The binder covers a largely helical face of its target, a radical SAM domain protein from Desulfamplus magnetovallimortis, where nonpolar side chains lie among polar and charged ones. All structures and binding effects described here are computed, and none is measured.

Target sequence: MAQKAGVSVISFGVESKNRSILNYYNKSIDFKLLDEILEEADRVGVFTIGNFIVGAPDDDEETIQESLNYAIHSRFDDVNVKLLDYMIGSELYERLPENIKKGHIHLFSCSENGLTKHSKAELMAFQDKFLTEFQNSRKLKLLMKINKNGPPYYTEKIG

Starting binder, an 83-residue minibinder: MKRSEAKALIRFIRSALREILRLAREIRAGDEDVLYTKRELKEALRSAKRLIRRLKRTSPSLRREIERLEELFRDVRDFVYSS

Co-folded model of the target and the binder:
């Protein structure tokens, strides 16, 4: 059996579906264009990964759910979900007040660090829910797309 | 179909059926944030049925496991189709 050729993978920085949260990251995303790009990637067999961040100061359960809803209904093959971490040298870190920075090389955006209303544990729970629900949604989409030649292909994806 | 592939497919279908049931329970409970419609759950059930039929034809040595999967399928189908 010939070894499979490497699959092309493209990773996208989405961060959030919510416009206010995106503005916090200084990002503007044309989601209609993104969806078109993902559709073409799917057609030509390119694997796509959406990167999301939870923990912006104004992030809450509703804004995180908005991102999850988008991800599940999108053509993304996979997602990564990160907790916001303010790294020294980054634009976001440099915007923090000096009394918060206190010489730290990095700071997670959580209530323990005075940066958001949610504890680190709560943000990790949002992250876990996001990943779990997204992964489950891909199972059902695979089931709904199976055709006459589907089982061998989907078995590789499943395993 | 290889035995290892059949076992993996059985695990996948079981996991998907459990997720369909979980979603169907949320719909019946009136949860407005359920990400799949009842129609989409029915589509997934039809796909699961086709895969189970293929397992029965191609993996007779796994008859007991497939029969347990069919029992779960019927229970989930009945729940989804009940109003």
């Amino acid at each position: 059996m010939a070894q499979k050729a490497g699959v092309s993978v493209i990773s996208f920085g989405v961060e959030s579906k919510n416009r206010s949260i995106l503005n916090y990251y200084n990002k503007s995303i044309d989601f209609k264009l993104l969806d078109e790009i993902l559709e073409e990637a799917d057609r030509v067999g390119v694997f796509t990964i959406g990167n999301f961040i939870v923990g912006a100061p104004d992030d809450d359960e509703e804004t995180i759910q908005e991102s999850l809803n988008y991800a599940i209904h999108s053509r993304f093959d996979d997602v990564n979900v990160k907790l916001l971490d303010y790294m020294i040298g980054s634009e976001l870190y440099e915007r923090l007040p000096e009394n918060i920075k206190k010489g730290h090389i990095h700071l997670f955006s959580c209530s323990e660090n005075g940066l958001t209303k949610h504890s680190k544990a709560e943000l990790m729970a949002f992250q876990d829910k996001f990943l779990t629900e997204f992964q489950n949604s891909r199972k059902l989409k695979l089931l709904m797309k199976i055709n006459k030649n589907g089982p061998p292909y989907y078995t590789e994806k499943i395993g | 179909m290889k035995r290892s592939e059949a076992k993996a497919l059985i695990r996948f279908i079981r996991s998907a059926l459990r997720e369909i049931l979980r979603l169907a329970r949320e719909i019946r409970a009136g949860d407005e944030d359920v990400l799949y419609t009842k129609r989409e759950l029915k589509e997934a059930l039809r796909s699961a049925k086709r895969l189970i039929r293929r397992l029965k034809r191609t993996s007779p040595s796994l008859r007991r496991e497939i029969e347990r999967l069919e029992e779960l399928f019927r229970d989930v189908r009945d729940f989804v189709y009940s109003s």

The binder meets this face with two helices and the loop between them. Each mutant is made from the running best and compared with it.

Binder R50, in helix 2, only grazes target I146. Could R50N boost binding?

Prediction: Yes, it likely does. N50 just brushes target N147, while binder L23, L35 and S47 gain packing on target L140, S137 and N147, respectively. The shorter side chain may let its neighbours settle closer. R50N is carried forward.

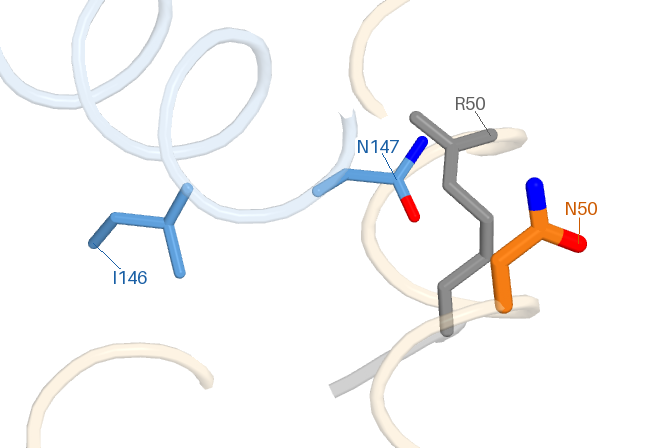
R50N beside target I146 and N147, with the old side chain gray, the new one orange and target residues blue. Dashes in these pictures mark polar contacts in a single prediction; some don't hold up in repeat predictions, and the text doesn't count them.

In helix 1, binder F12 packs against target K139, L142, L143, I146 and I158. In helix 2, A44 rests on target L140. Is F12V+A44H an upgrade over the running best?

Prediction: Yes, it's an upgrade. V12 keeps only L142, while H44 spans L140 and M144. Binder L9 and I13 now meet target I146 and L143, although the new L23 and L35 contacts go, as does a hydrogen bond from binder S15 to target K139. Helix 1 may seat differently without the bulky ring, but neither edit can be credited alone. Both are carried forward.

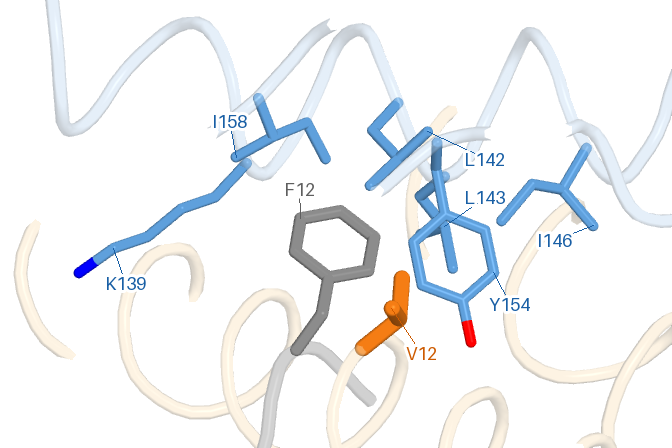
F12V with target K139, L142, L143, I146 and I158.

Binder Y36, in the loop, lies against target I72 and L140, and A48, in helix 2, has only glancing contact with target L143. Does Y36V+A48L give tighter, looser or the same binding?

Prediction: Much looser. No reliable bound arrangement emerges. Valine may be too short to replace the ring, or leucine may crowd helix 2, and the pair cannot tell us which.

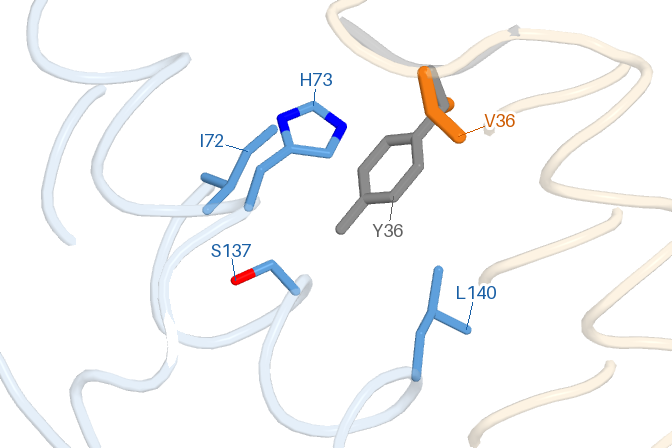
Y36V, laid onto the earlier design's pose, with target I72 and L140.

Binder I13, in helix 1, packs against target L143. Loop residue L35 contacts target L68, N69 and I72, and its backbone hydrogen-bonds to target H73. Does I13K+L35H make the association less stable?

Prediction: Yes, far less stable. The binder has no convincing placement. Both edits put polar groups on largely greasy surfaces, so either could be responsible.

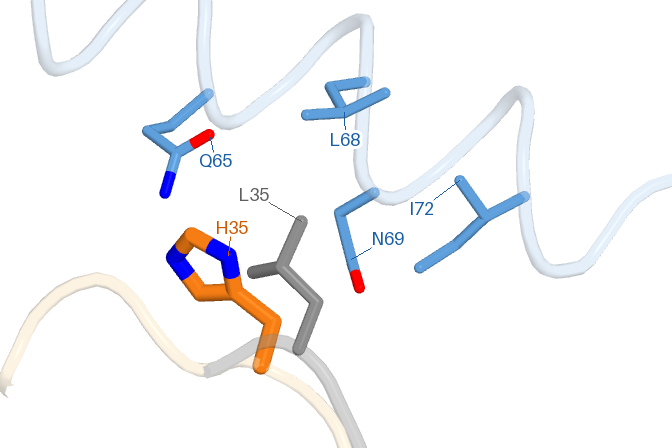
L35H, overlaid on the earlier pose, with target L68, N69 and I72.

Return to binder Y36 and its target partners, I72 and L140. Is Y36R expected to enhance or reduce affinity?

Prediction: Expected to reduce it sharply. The docking becomes uncertain, this time from a single edit. Arginine has reach, but a flexible, charged chain is probably a poor substitute for a flat ring against nonpolar residues.

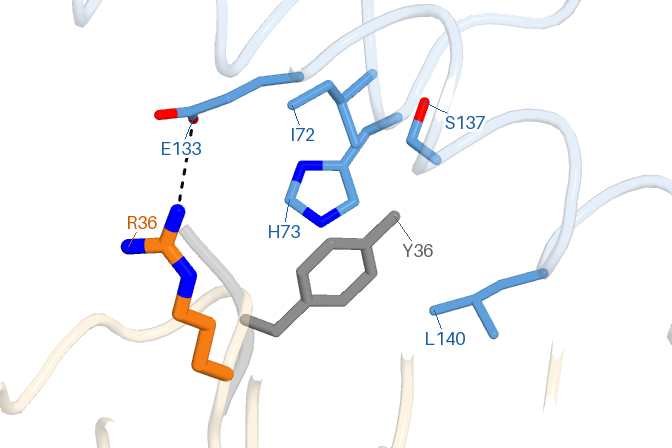
Y36R with target I72, H73, S137 and L140.

Binder L9, in helix 1, sits against target I146. Could L9F strengthen binding?

Prediction: No, it likely weakens binding greatly. No dependable pose is found. Phenylalanine is hydrophobic too, so the likely problem is shape: this spot seems to suit leucine better than a larger, rigid ring.

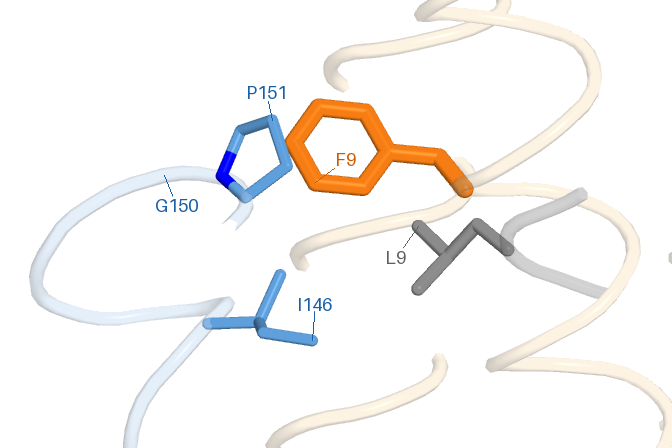
L9F near target I146, G150 and P151.

Further along helix 1, binder A16 packs against target L143. Is A16E an upgrade?

Prediction: No, it's a steep downgrade. The complex cannot be modelled with confidence. An alanine that touches the target suggests a close approach, where glutamate would probably add both crowding and a buried charge.

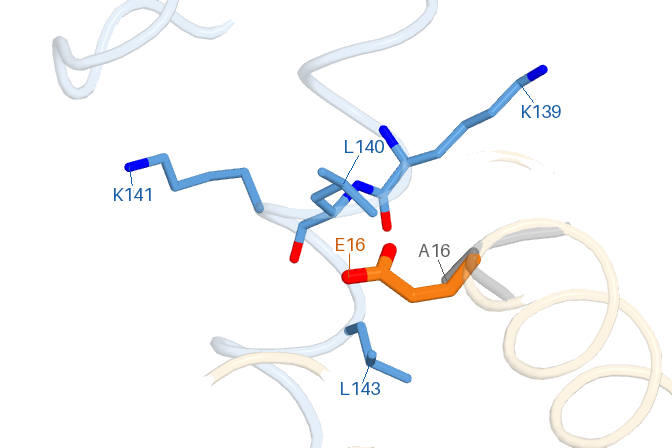
A16E, placed on the earlier pose, with target K139, L140 and L143.

Back in the loop, binder L35 contacts target L68, N69 and I72, with a backbone hydrogen bond to H73. What is the verdict on L35T: tighter, looser or the same?

Prediction: Far looser. T35 keeps N69, I72 and the hydrogen bond, but no longer reaches L68. The backbone bond is apparently not enough, and leucine's longer nonpolar side chain seems to matter.

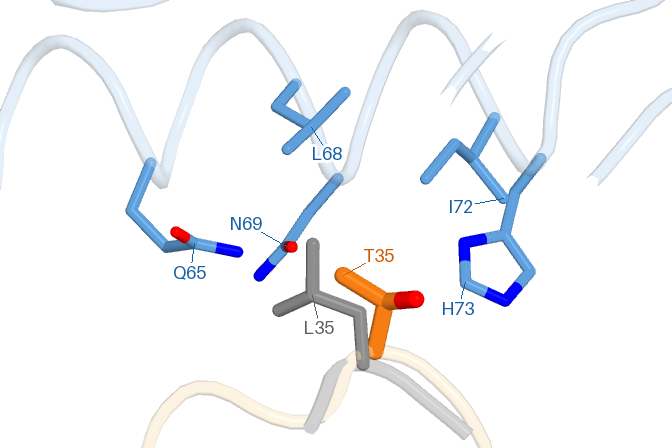
L35T with target L68, N69, I72 and H73.

Binder L35 and Y36 share target I72, with L35 also covering L68 and N69, and Y36 covering L140. Does swapping them, as L35Y+Y36L, destabilize the association?

Prediction: Yes, severely. Y35 packs on I72 and S137, keeps the H73 bond and adds a hydrogen bond to the target's S137 backbone, but leaves L68 and N69. L36 only skims L140. Salt bridges from binder R22 to target E133 and binder D33 to target K129 also vanish. The same side chains in reverse order seem to fit poorly, despite the new bond.

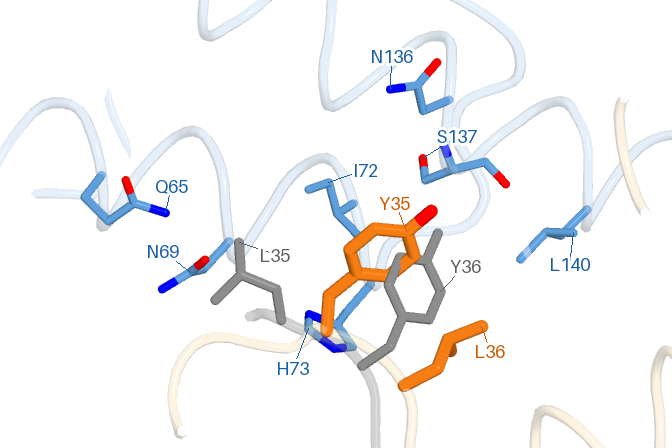
L35Y+Y36L with target N69, I72, H73, S137 and L140.

Binder S15, in helix 1, now makes only light contact with target K139. Should we expect S15Q to raise or lower affinity?

Prediction: Expected to lower it greatly. No trustworthy pose results. The longer side chain may lack room, though serine's slight contact does little to explain so large an effect.

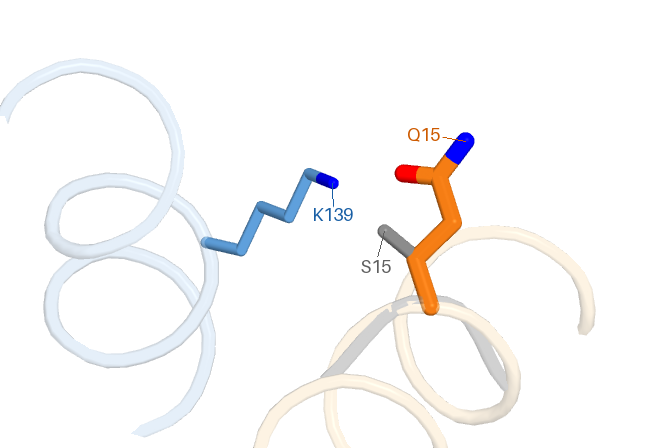
S15Q, superimposed on the earlier pose, with target K139.

Binder R54, in helix 2, brushes target I146, N147, G150 and P151. Could R54Y boost binding?

Prediction: Yes, it likely does. Y54 packs against target P151 and P152, while binder L51 gains P151 and binder E5 gains target T155. Aromatic rings stack well on prolines, which probably turns a loose contact into a fitted one. R54Y is carried forward.

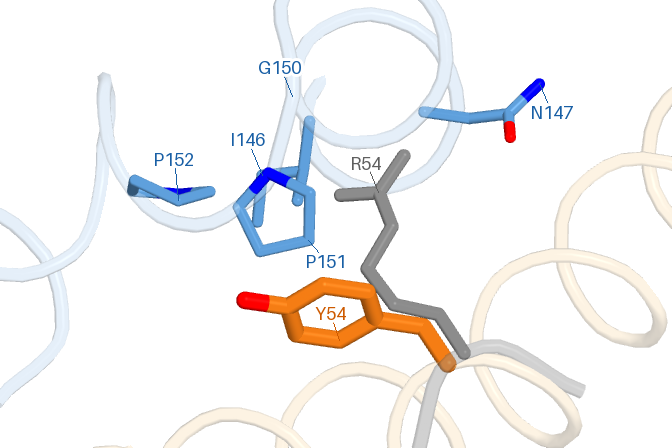
R54Y with target I146, N147, G150, P151 and P152.

Binder S15 still lies just within reach of target K139. Is S15D an upgrade over the running best?

Prediction: No, it's a sideways move. D15 also just grazes K139, and no salt bridge appears despite the opposite charges. Aspartate is shorter than glutamine, which may be why it is tolerated. Serine stays.

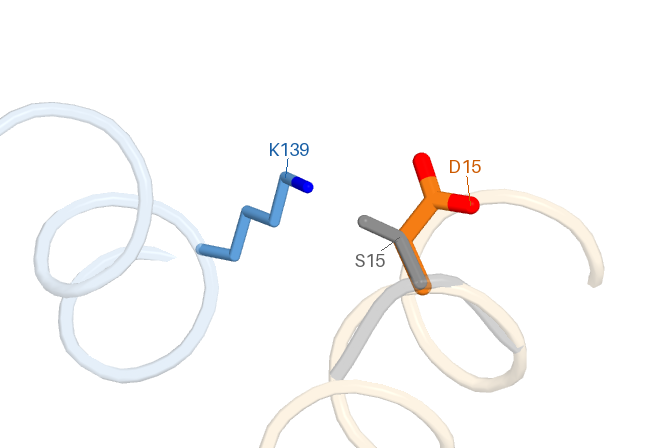
S15D beside target K139.

Binder I13 rests on target L143, and Y54 on target P151 and P152. Is binding with I13V+Y54Q tighter, looser or the same?

Prediction: Much looser. V13 and Q54 barely reach L143 and P151, respectively, and the binder shifts. Binder E5, A8 and L51 lose their packing on target T155, I158 and P151. Both edits remove nonpolar surface, and either may loosen the fit.

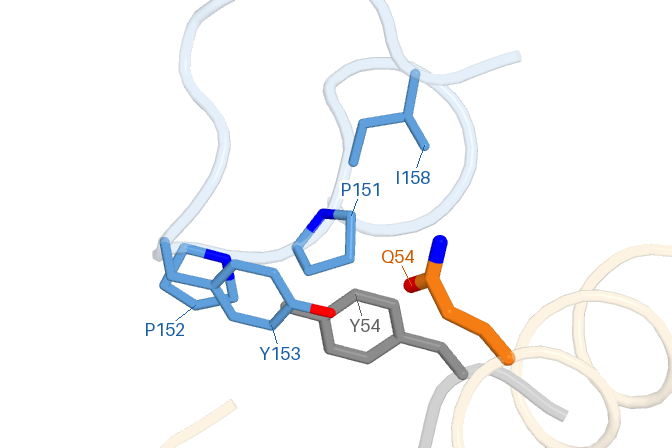
Y54Q with target P151, P152, Y153 and I158.

Early in helix 1, binder E5 packs against target T155. Does E5A make the association less stable?

Prediction: Yes, much less stable. A5 still touches T155, and binder V12 gains target Y154, but binder S47 loses its hydrogen bond to target N147. These small changes do not clearly account for the drop.

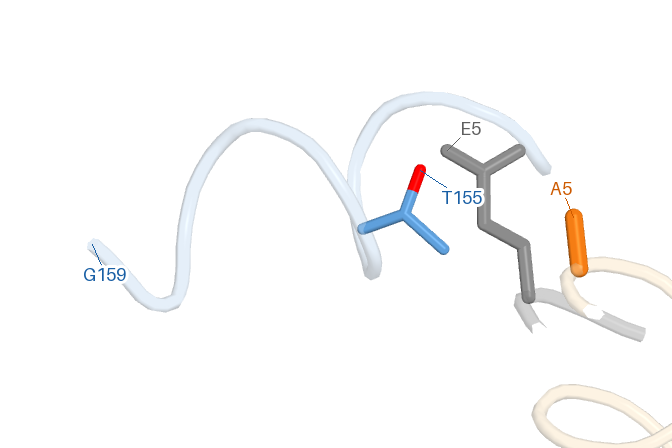
E5A with target T155 and G159.

Binder I13 contacts target L143. Binder E19, also in helix 1, packs on target N136 and L140, close to the like charge of target E133. Is I13W+E19H expected to enhance or reduce affinity?

Prediction: Expected to reduce it heavily. The binder's position becomes unreliable. Any relief of charge repulsion may be outweighed by tryptophan's bulk or by lost glutamate packing, and these effects cannot be separated.

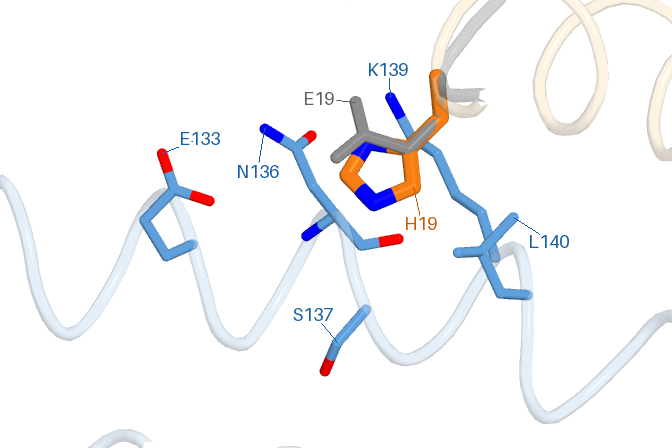
E19H, laid onto the earlier pose, with target E133, N136 and L140.

Consider binder E5 against target T155 again. Could E5Q improve binding?

Prediction: No, binding likely stays level. Q5 keeps the T155 contact. Set beside alanine, this suggests that side-chain length matters more here than charge. Glutamate stays.

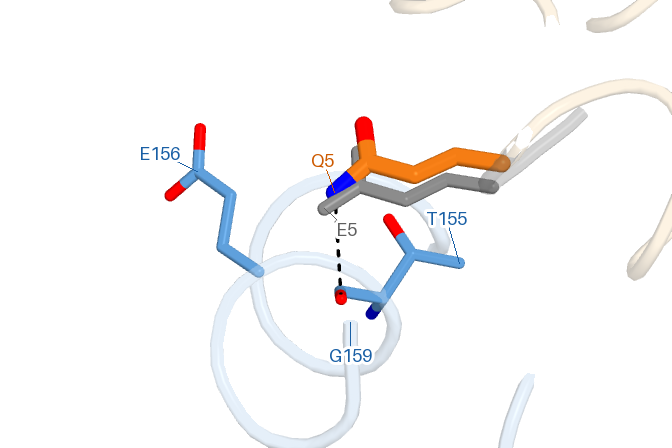
E5Q with target T155, E156 and G159.

Binder I20, in helix 1, lies against target L140. Is I20K an upgrade?

Prediction: No, it's a large downgrade. No credible docking is obtained. Binder E19, Y36 and H44 also gather around L140, so lysine probably brings a charge into a sheltered, largely nonpolar spot.

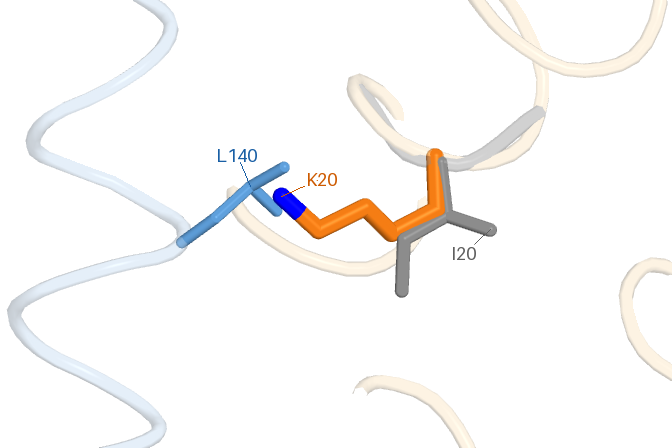
I20K, set onto the earlier pose, with target L140.

In helix 1, binder L9 packs on target I146, and R22 forms a salt bridge with target E133. What is the verdict on L9I+R22D: tighter, looser or the same?

Prediction: Far looser. The bound arrangement is left in doubt. Aspartate would face E133 with a like charge, and isoleucine branches differently from leucine, so either or both may be at fault.

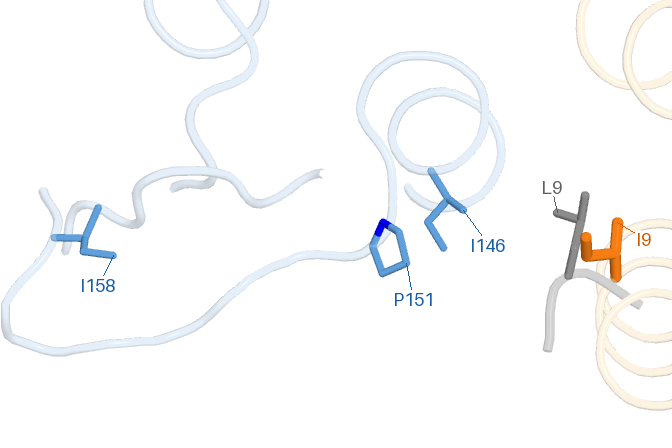
L9I with target I146, P151 and I158.

The best design overall carries F12V+A44H+R50N+R54Y. It is predicted to bind far better than the start, and its interface is modelled with confidence.

Final binder: MKRSEAKALIRVIRSALREILRLAREIRAGDEDVLYTKRELKEHLRSAKNLIRYLKRTSPSLRREIERLEELFRDVRDFVYSS

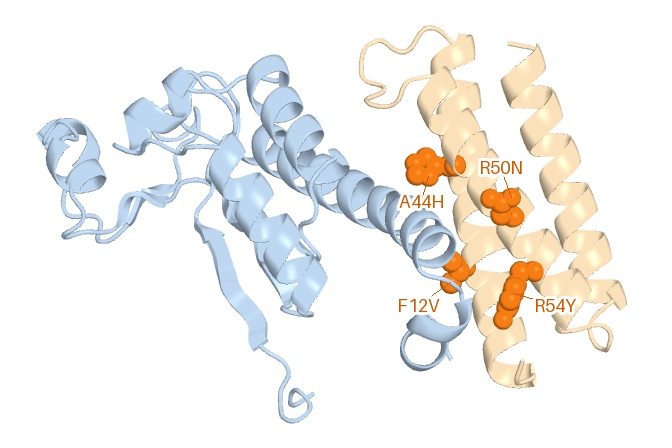
The final complex, with the target pale blue, the binder pale orange and side chains that differ from the start as orange spheres.

What does this target want from a binder? The predictions favor closely fitted nonpolar side chains along target L140, L142, L143 and I146: binder L9, V12, I13, A16, I20 and L51. In the loop they favor leucine at binder position 35, reaching target L68 and I72, followed by tyrosine at 36, spanning I72 and L140. In helix 2 they favor tyrosine at 54 against target P151 and P152, and asparagine over arginine at 50. H44, over target L140 and M144, is supported only together with V12.

Around this core, the predictions favor a long polar side chain at binder position 5 and a short one at 15. The modelled interface also includes salt bridges from binder R22 and D33 to target E133 and K129, and hydrogen bonds from binder E40 and S47 to target H73 and N147, though none is tested alone. The predictions argue against charges at binder positions 16, 20 and 36, extra bulk at 9, glutamine at 15, shortening 5 or 35, and reversing the loop's leucine and tyrosine.